Antibody edits against a DUF4397 domain-containing protein

The target is a DUF4397 domain-containing protein from Pseudomonadota: MNNPFANRSPSLSGPATDMLPVTPSDTVDLSKVAVALYIETGGNLSFVTVTGETRNIQVADFTILPVGATRVLNMGTTASGIHALTVN

The starting antibody Fv, numbered sequentially along each chain: VH: QITLKESGPTLVKPTQTLTLTCSFSGFSLSNGFTAVGWIRQPPGKALEWLALIFSNDNKIHTTSLKTRLTISKDTSKNQVVLTMTNMDPVDTATYYCARIGHDSSPNLELTHIWGQGTTVTVSS VL: ELVLTQPPSVSAAPGQKVTISCSGSSSNSDLEGVSWYQQLPGTAPKLLIYQDDQRPSGIPDRFSGSKSGTSATLGITGLQTGDEADYYCGTTPQGGSVGVFGGGTELTVL

Structure prediction before any mutation:
Amino acid sequence: MNNPFANRSPSLSGPATDMLPVTPSDTVDLSKVAVALYIETGGNLSFVTVTGETRNIQVADFTILPVGATRVLNMGTTASGIHALTVN
Amino acid sequence: QITLKESGPTLVKPTQTLTLTCSFSGFSLSNGFTAVGWIRQPPGKALEWLALIFSNDNKIHTTSLKTRLTISKDTSKNQVVLTMTNMDPVDTATYYCARIGHDSSPNLELTHIWGQGTTVTVSS
Amino acid sequence: ELVLTQPPSVSAAPGQKVTISCSGSSSNSDLEGVSWYQQLPGTAPKLLIYQDDQRPSGIPDRFSGSKSGTSATLGITGLQTGDEADYYCGTTPQGGSVGVFGGGTELTVL
């Protein structure tokens, strides 16, 4: 099987290479910077963007939020099933 | 340098509405990501969270009291107000306000800072 | 509904070590970001530990926290008579609800 990601630098404009479960935390950053977030169950989502801004928004079920994020906050987050889409 | 102080009536009759004000200094609820909340403690009993309000005006209430609680803020006065309707003798407690949450600023330690509390008695 | 259970009291002599447990109910698995509070008689609670094991500035390192599964522990070494207080654990359940507190533990230094 040919791996189209082999021998290439990861691209921020292409598909993510992995999807990591997120445990919201008020003080600990994501283990890897997310290029997008997947939210299985909607509600309020509080997070810190890669530019350092803190946002609290409502999201629908099964949302792919295409915003770079460094942290998903526990306070103010009612959404669940959150995954960080990452590139290696 | 962060302080919070609760104010309001110390005696309330059953069925009346309680209004408590938290006046704070050393931080702001206009920007950033912080919250101020209310906790109560009946005499000789455990602490109970009541409600939280965030700088972006998002609000969270304890489920069992949601229909009785209203929380709001006035960022220009550095105040948070809790209103609790239909007071009952079981609501007799010390009520605390507290700063809860975090700030993405690298120079602000994430801490929970409490006010002194105010004792409210609900009696005929 | 998450319930945090603490022993109602513990005691130890000055200079000794004590531990205080905090157990989440088996129907809830959201014991994450555990905080510990000290409440001296007649005063407001004071944060000792946040995020399971972190100490705020000004809290001496003889106070420690740990978590394993659905259980958390506050450790206090070198007990002093000034440590006599009620101790509460707290956590914020996932889903953005208000936090919950344990029932509290009265520490007596004999």

All structures and outcomes here come from computational prediction, not from laboratory measurement.

1. Does light-chain P93V help or harm predicted binding? Result: It harms. The edit swaps a rigid proline in CDR-L3 for a branched valine that leaves the backbone freer. Neither version has a reliably modelled position on the target, so contacts cannot explain the loss. The starting design remains the incumbent, the best design so far.

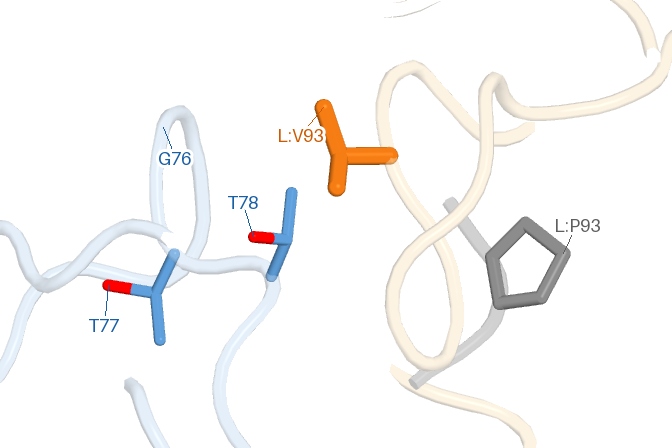
Light-chain P93V near target Gly76, Thr77 and Thr78, with the old binder laid onto the new pose, the old side chain gray, the new one orange and target residues blue. Only one of the repeated predictions is pictured each time, with dashes for its possible hydrogen bonds; the text counts only contacts that most of the models share.

2. Is the variant with heavy-chain F33Y and light-chain G95N predicted to bind more tightly than the incumbent? Result: No, less tightly. One edit adds a hydroxyl to an aromatic ring in CDR-H1, and the other gives a flexible CDR-L3 position a polar side chain. The binder's placement is still uncertain, and the two effects cannot be separated. Both edits are dropped.

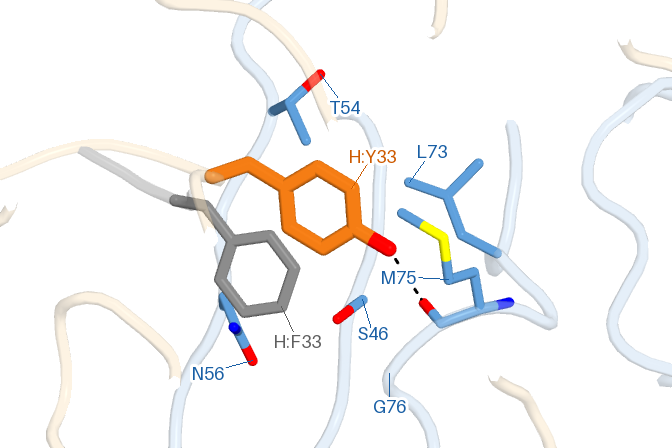
Heavy-chain F33Y near target Ser46, Thr54, Asn56 and Met75, with the old binder laid onto the new pose.

3. Would heavy-chain F54V with I100L hurt the binder's modelled grip? Result: Yes, it would weaken it. CDR-H2 trades an aromatic ring for a smaller side chain, while CDR-H3 keeps a hydrophobic residue with different branching. With no trustworthy pose before or after, the cause stays open, and the incumbent stands.

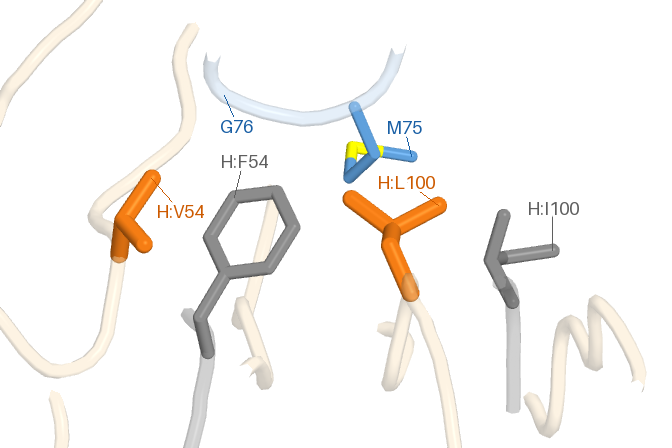
Heavy-chain F54V and I100L with target Met75 and Gly76.

4. Is heavy-chain S55Q a help or a harm to computed binding? Result: A help. With serine at this CDR-H2 position, the binder cannot be placed with confidence. With glutamine, the side chain hydrogen-bonds to the backbone of Asn56, in a target strand. The longer polar side chain plausibly reaches a backbone group that serine cannot. S55Q is carried forward.

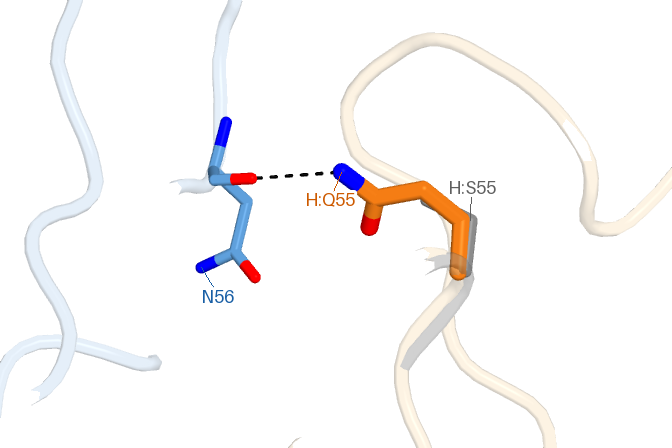
Heavy-chain S55Q beside target Asn56, with the old binder laid onto the new pose.

5. Does the light-chain D52Q variant bind more tightly than the incumbent in the prediction? Result: No, about as tightly. Asp52 in CDR-L2 only grazes target Thr27, and glutamine finds no lasting partner, suggesting that the charge here matters little. Heavy-chain packing against target Val48, Thr54 and Asn56 thins without an evident cost. The edit is not kept.

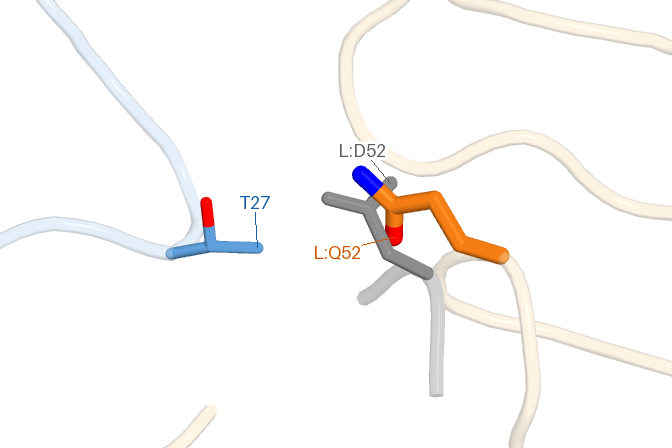
Light-chain D52Q with target Thr27.

6. Would heavy-chain F33V loosen the predicted grip? Result: No, binding should hold steady. Phe33 in CDR-H1 rests against target Ser46, Thr54, Asn56 and Met75, and shares a backbone hydrogen bond with Thr54. Valine touches only target Thr54 and Leu73, while heavy-chain Phe54 picks up contact with target Met75. The ring seems dispensable despite its many neighbours, but the incumbent stays.

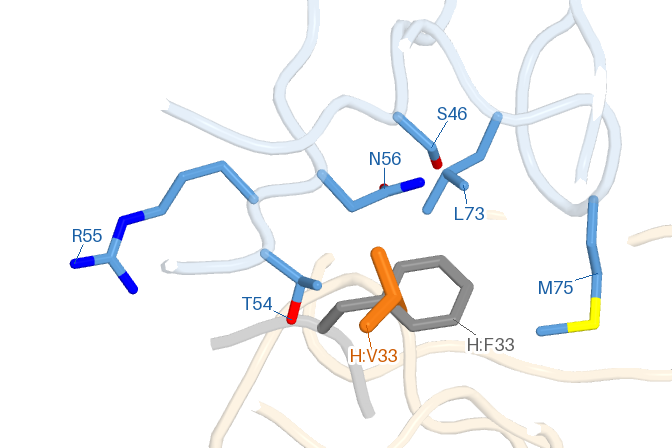
Heavy-chain F33V among target Ser46, Thr54, Asn56, Leu73 and Met75.

7. Does heavy-chain N58Y help or harm modelled binding? Result: It helps greatly. Asn58 in CDR-H2 lies against target Asn44 alone. Tyrosine keeps that contact, extends to target Gln58 and Thr78, and hydrogen-bonds to Thr78. Heavy-chain Gln55 also settles against target Asn56. A broad ring with a polar tip appears well suited to spanning these strand and loop residues. N58Y joins the incumbent.

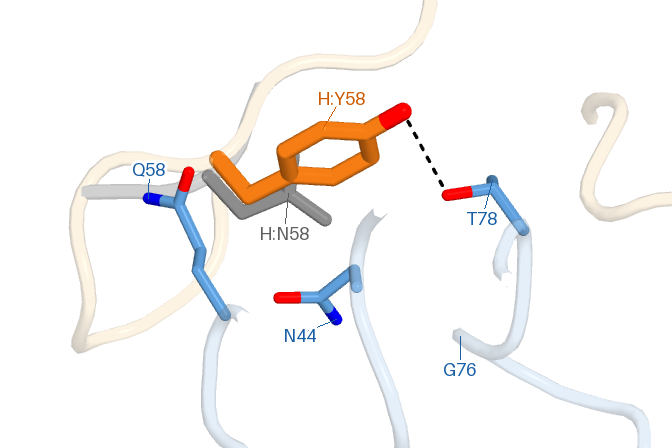
Heavy-chain N58Y with target Asn44, Gln58, Gly76 and Thr78.

8. Is the variant with heavy-chain F33Q and S105R expected to bind more tightly than the incumbent? Result: Yes, more tightly. Gln33 retains the ring's packing against target Ser46 and Asn56, and adds hydrogen bonds to Ser46 and the Met75 backbone. Its own backbone bonds to target Thr54. In CDR-H3, where Ser105 has no stable partner, Arg105 forms a salt bridge with target Asp29, a hydrogen bond to Thr70 and a backbone pairing with Gly52, although it sits near the like charge of target Arg71. Either set of polar contacts could explain the gain, and both edits are carried forward.

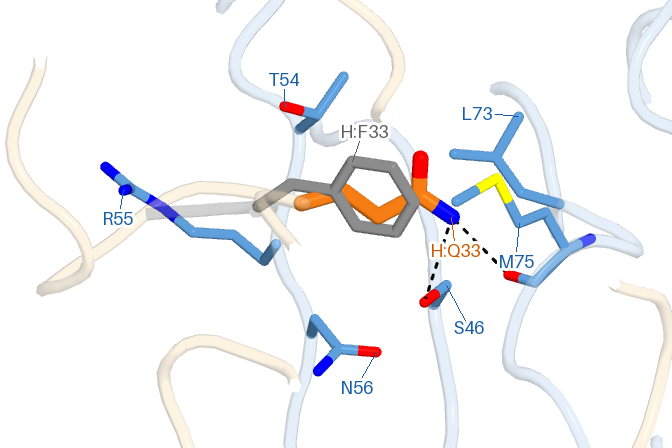
Heavy-chain F33Q among target Ser46, Thr54, Asn56 and Met75.

9. Would heavy-chain Q33V hurt the computed hold on the target? Result: Yes, it would weaken it. Valine fits against target Ser46, Thr54, Arg55 and Leu73, but cannot make glutamine's side-chain hydrogen bonds to Ser46 and the Met75 backbone. Heavy-chain Gln55 also loses a hydrogen bond to target Asn56. Because this step changes position 33 alone, it suggests that glutamine contributes in its own right. Gln33 stays.

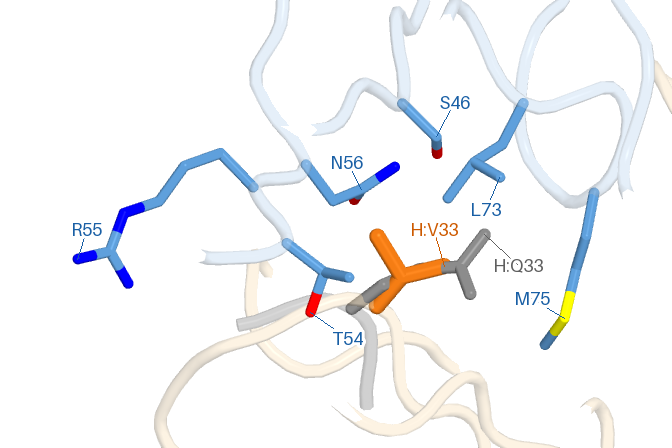
Heavy-chain Q33V among target Ser46, Thr54, Arg55, Leu73 and Met75.

10. Do heavy-chain G32W and Q55T together help or harm predicted binding? Result: They harm it badly. Gly32 in CDR-H1 brushes target Thr54, Arg55 and Asn56, whereas tryptophan makes no consistent contact. Thr55 loses glutamine's hydrogen bonds to target Asn56, and heavy-chain Gln33 loses its bond to the target Met75 backbone. Added bulk at 32, shorter reach at 55 or both may be responsible. Neither edit is kept.

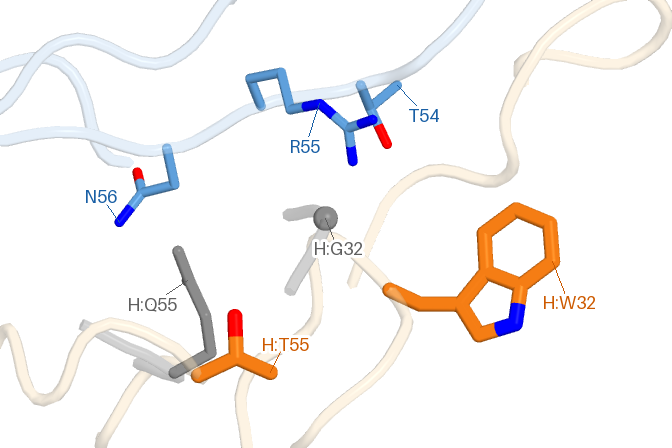
Heavy-chain G32W and Q55T with target Thr54, Arg55 and Asn56.

11. Is the heavy-chain Q33M variant modelled as binding more tightly than the incumbent? Result: No, far less tightly. Methionine is close to glutamine in size and contacts target Ser46, Thr54, Asn56, Leu73 and Met75. Like valine, however, it gives up the hydrogen bonds to Ser46 and the Met75 backbone. The site seems to reward the amide more than extra packing, though the contacts do not show why methionine costs more than valine. Gln33 stays again.

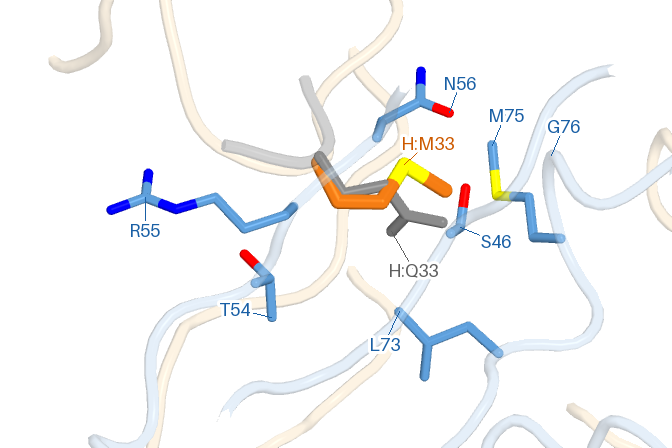
Heavy-chain Q33M among target Ser46, Thr54, Asn56, Leu73 and Met75.

12. Would light-chain T92K with Q94F hurt the predicted grip? Result: Yes, it would weaken it sharply. In CDR-L3, Thr92 has no regular target contact and Gln94 only skims target Asn74. Lys92 hydrogen-bonds to the backbones of target Asn74 and Thr77 and lies against Asn74 and Met75, while Phe94 meets target Ser80. Meanwhile, heavy-chain Asn56 and His102 lose hydrogen bonds to target Asn56 and Thr54, respectively. The new light-chain contacts may come at the expense of more valuable heavy-chain ones. The pair is dropped.

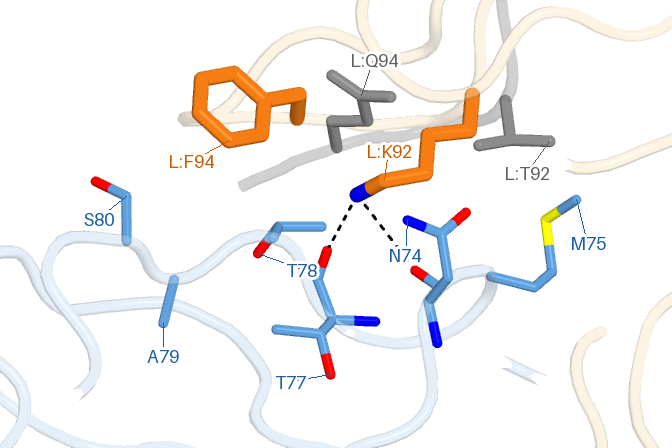
Light-chain T92K and Q94F near target Asn74, Met75, Thr77 and Ser80, with the old binder laid onto the new pose.

13. Do heavy-chain N56M and Y58T help or harm computed binding? Result: They harm it severely. Heavy-chain Asn56 in CDR-H2 hydrogen-bonds to target Asn44 and Asn56, while methionine merely leans on target Ile57. Position 58 touches target Asn44 with either tyrosine or threonine. Heavy-chain Gln33 also leaves target Ser46 and bonds to Glu53. The polar network appears to rearrange unfavorably, but neither edit can be blamed alone. The incumbent is unchanged.

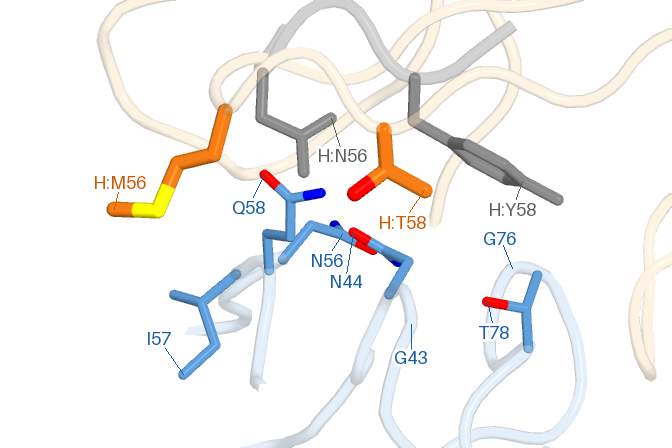
Heavy-chain N56M and Y58T with target Asn44, Asn56, Ile57 and Gln58.

14. Is the variant with heavy-chain L108Y and light-chain G95L predicted to bind more tightly than the incumbent? Result: No, much less tightly. Leu108 in CDR-H3 sits against target Val48 and Arg71, and tyrosine exchanges the Arg71 contact for Gly52. Heavy-chain Arg105 switches its salt bridge from target Asp29 to Glu53. Light-chain position 95 only grazes target Asn74, Thr77 and Thr78 either way. The ring may displace CDR-H3, or CDR-L3 may need glycine's flexibility. Both edits are left behind.

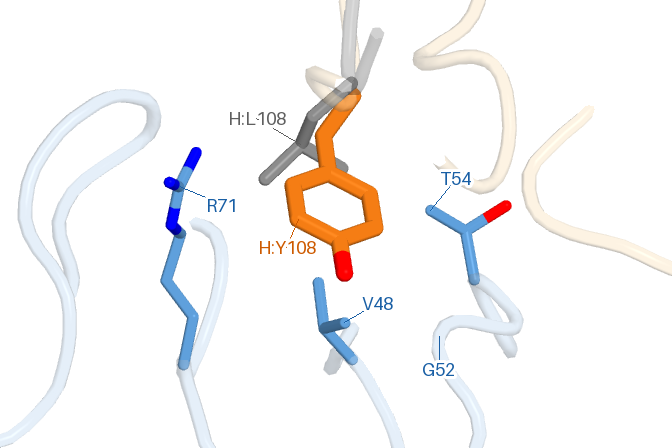
Heavy-chain L108Y with target Val48, Gly52, Thr54 and Arg71.

15. Would heavy-chain G32I hurt the modelled hold on the target? Result: Yes, it would weaken it. Isoleucine turns glycine's faint contact with target Thr54 and Arg55 into packing, while light-chain Gln51 loses its packing against target Asp26. That loss also accompanies the tryptophan variant in step 10, so bulk here may shift how the binder sits, or the loop may need glycine's backbone freedom. Gly32 is retained.

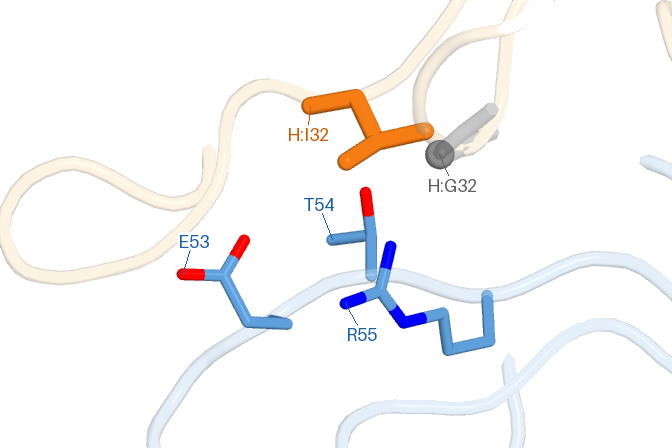
Heavy-chain G32I beside target Glu53, Thr54 and Arg55.

16. Do heavy-chain S104K and H112F help or harm predicted binding? Result: They help. Ser104 in CDR-H3 hydrogen-bonds to target Glu53 and the Thr54 backbone, and lysine replaces those bonds with a salt bridge to Glu53. Position 112, in the same loop, has no persistent target contact before or after. Light-chain Pro93 gains packing against target Met75, and light-chain Gly95 gains a backbone hydrogen bond with target Gly76. The charge pairing is a plausible cause, but an indirect effect of Phe112 cannot be excluded. Both edits are kept.

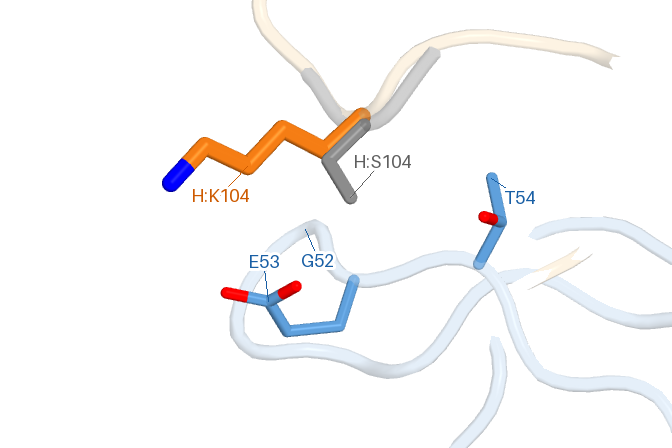
Heavy-chain S104K with target Gly52, Glu53 and Thr54.

The best design overall carries heavy-chain F33Q, S55Q, N58Y, S104K, S105R and H112F, with the light chain unchanged. It has a confidently modelled interface and is predicted to bind far better than the start.

Its sequence: VH: QITLKESGPTLVKPTQTLTLTCSFSGFSLSNGQTAVGWIRQPPGKALEWLALIFQNDYKIHTTSLKTRLTISKDTSKNQVVLTMTNMDPVDTATYYCARIGHDKRPNLELTFIWGQGTTVTVSS VL: ELVLTQPPSVSAAPGQKVTISCSGSSSNSDLEGVSWYQQLPGTAPKLLIYQDDQRPSGIPDRFSGSKSGTSATLGITGLQTGDEADYYCGTTPQGGSVGVFGGGTELTVL

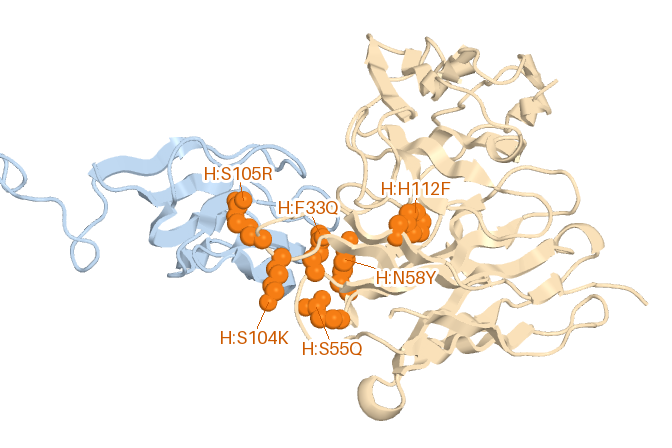
The whole final complex, with the target pale blue, the binder pale orange and the side chains that differ from the start as orange spheres.

Against this target, the predictions favor a polar centre built from heavy-chain amides. Gln33 bonds to target Ser46 and the Met75 backbone, Gln55 to target Asn56, and heavy-chain Asn56 to target Asn44 and Asn56. Beside them, heavy-chain position 58 does best with tyrosine, whose contact with target Asn44 persists while its other partners vary between models. Gln33, Gln55 and Tyr58 have the firmest support, because single edits isolate each of them.

In CDR-H3, the predictions favor positive side chains facing target acids, with Lys104 at Glu53 and Arg105 at Asp29, though each arrives alongside another edit. Hydrophobic packing completes the modelled interface: heavy-chain Ile100 and light-chain Pro93 meet target Met75, and heavy-chain Leu108 meets target Val48.

The predictions argue against hydrophobic replacements for heavy-chain Gln33 and against bulk at heavy-chain Gly32. Less certainly, since the evidence comes from paired edits, they also discourage enlarging heavy-chain Leu108 or light-chain positions 92, 94 and 95. Above all, they favor keeping the central hydrogen bonds over trading them for more packing.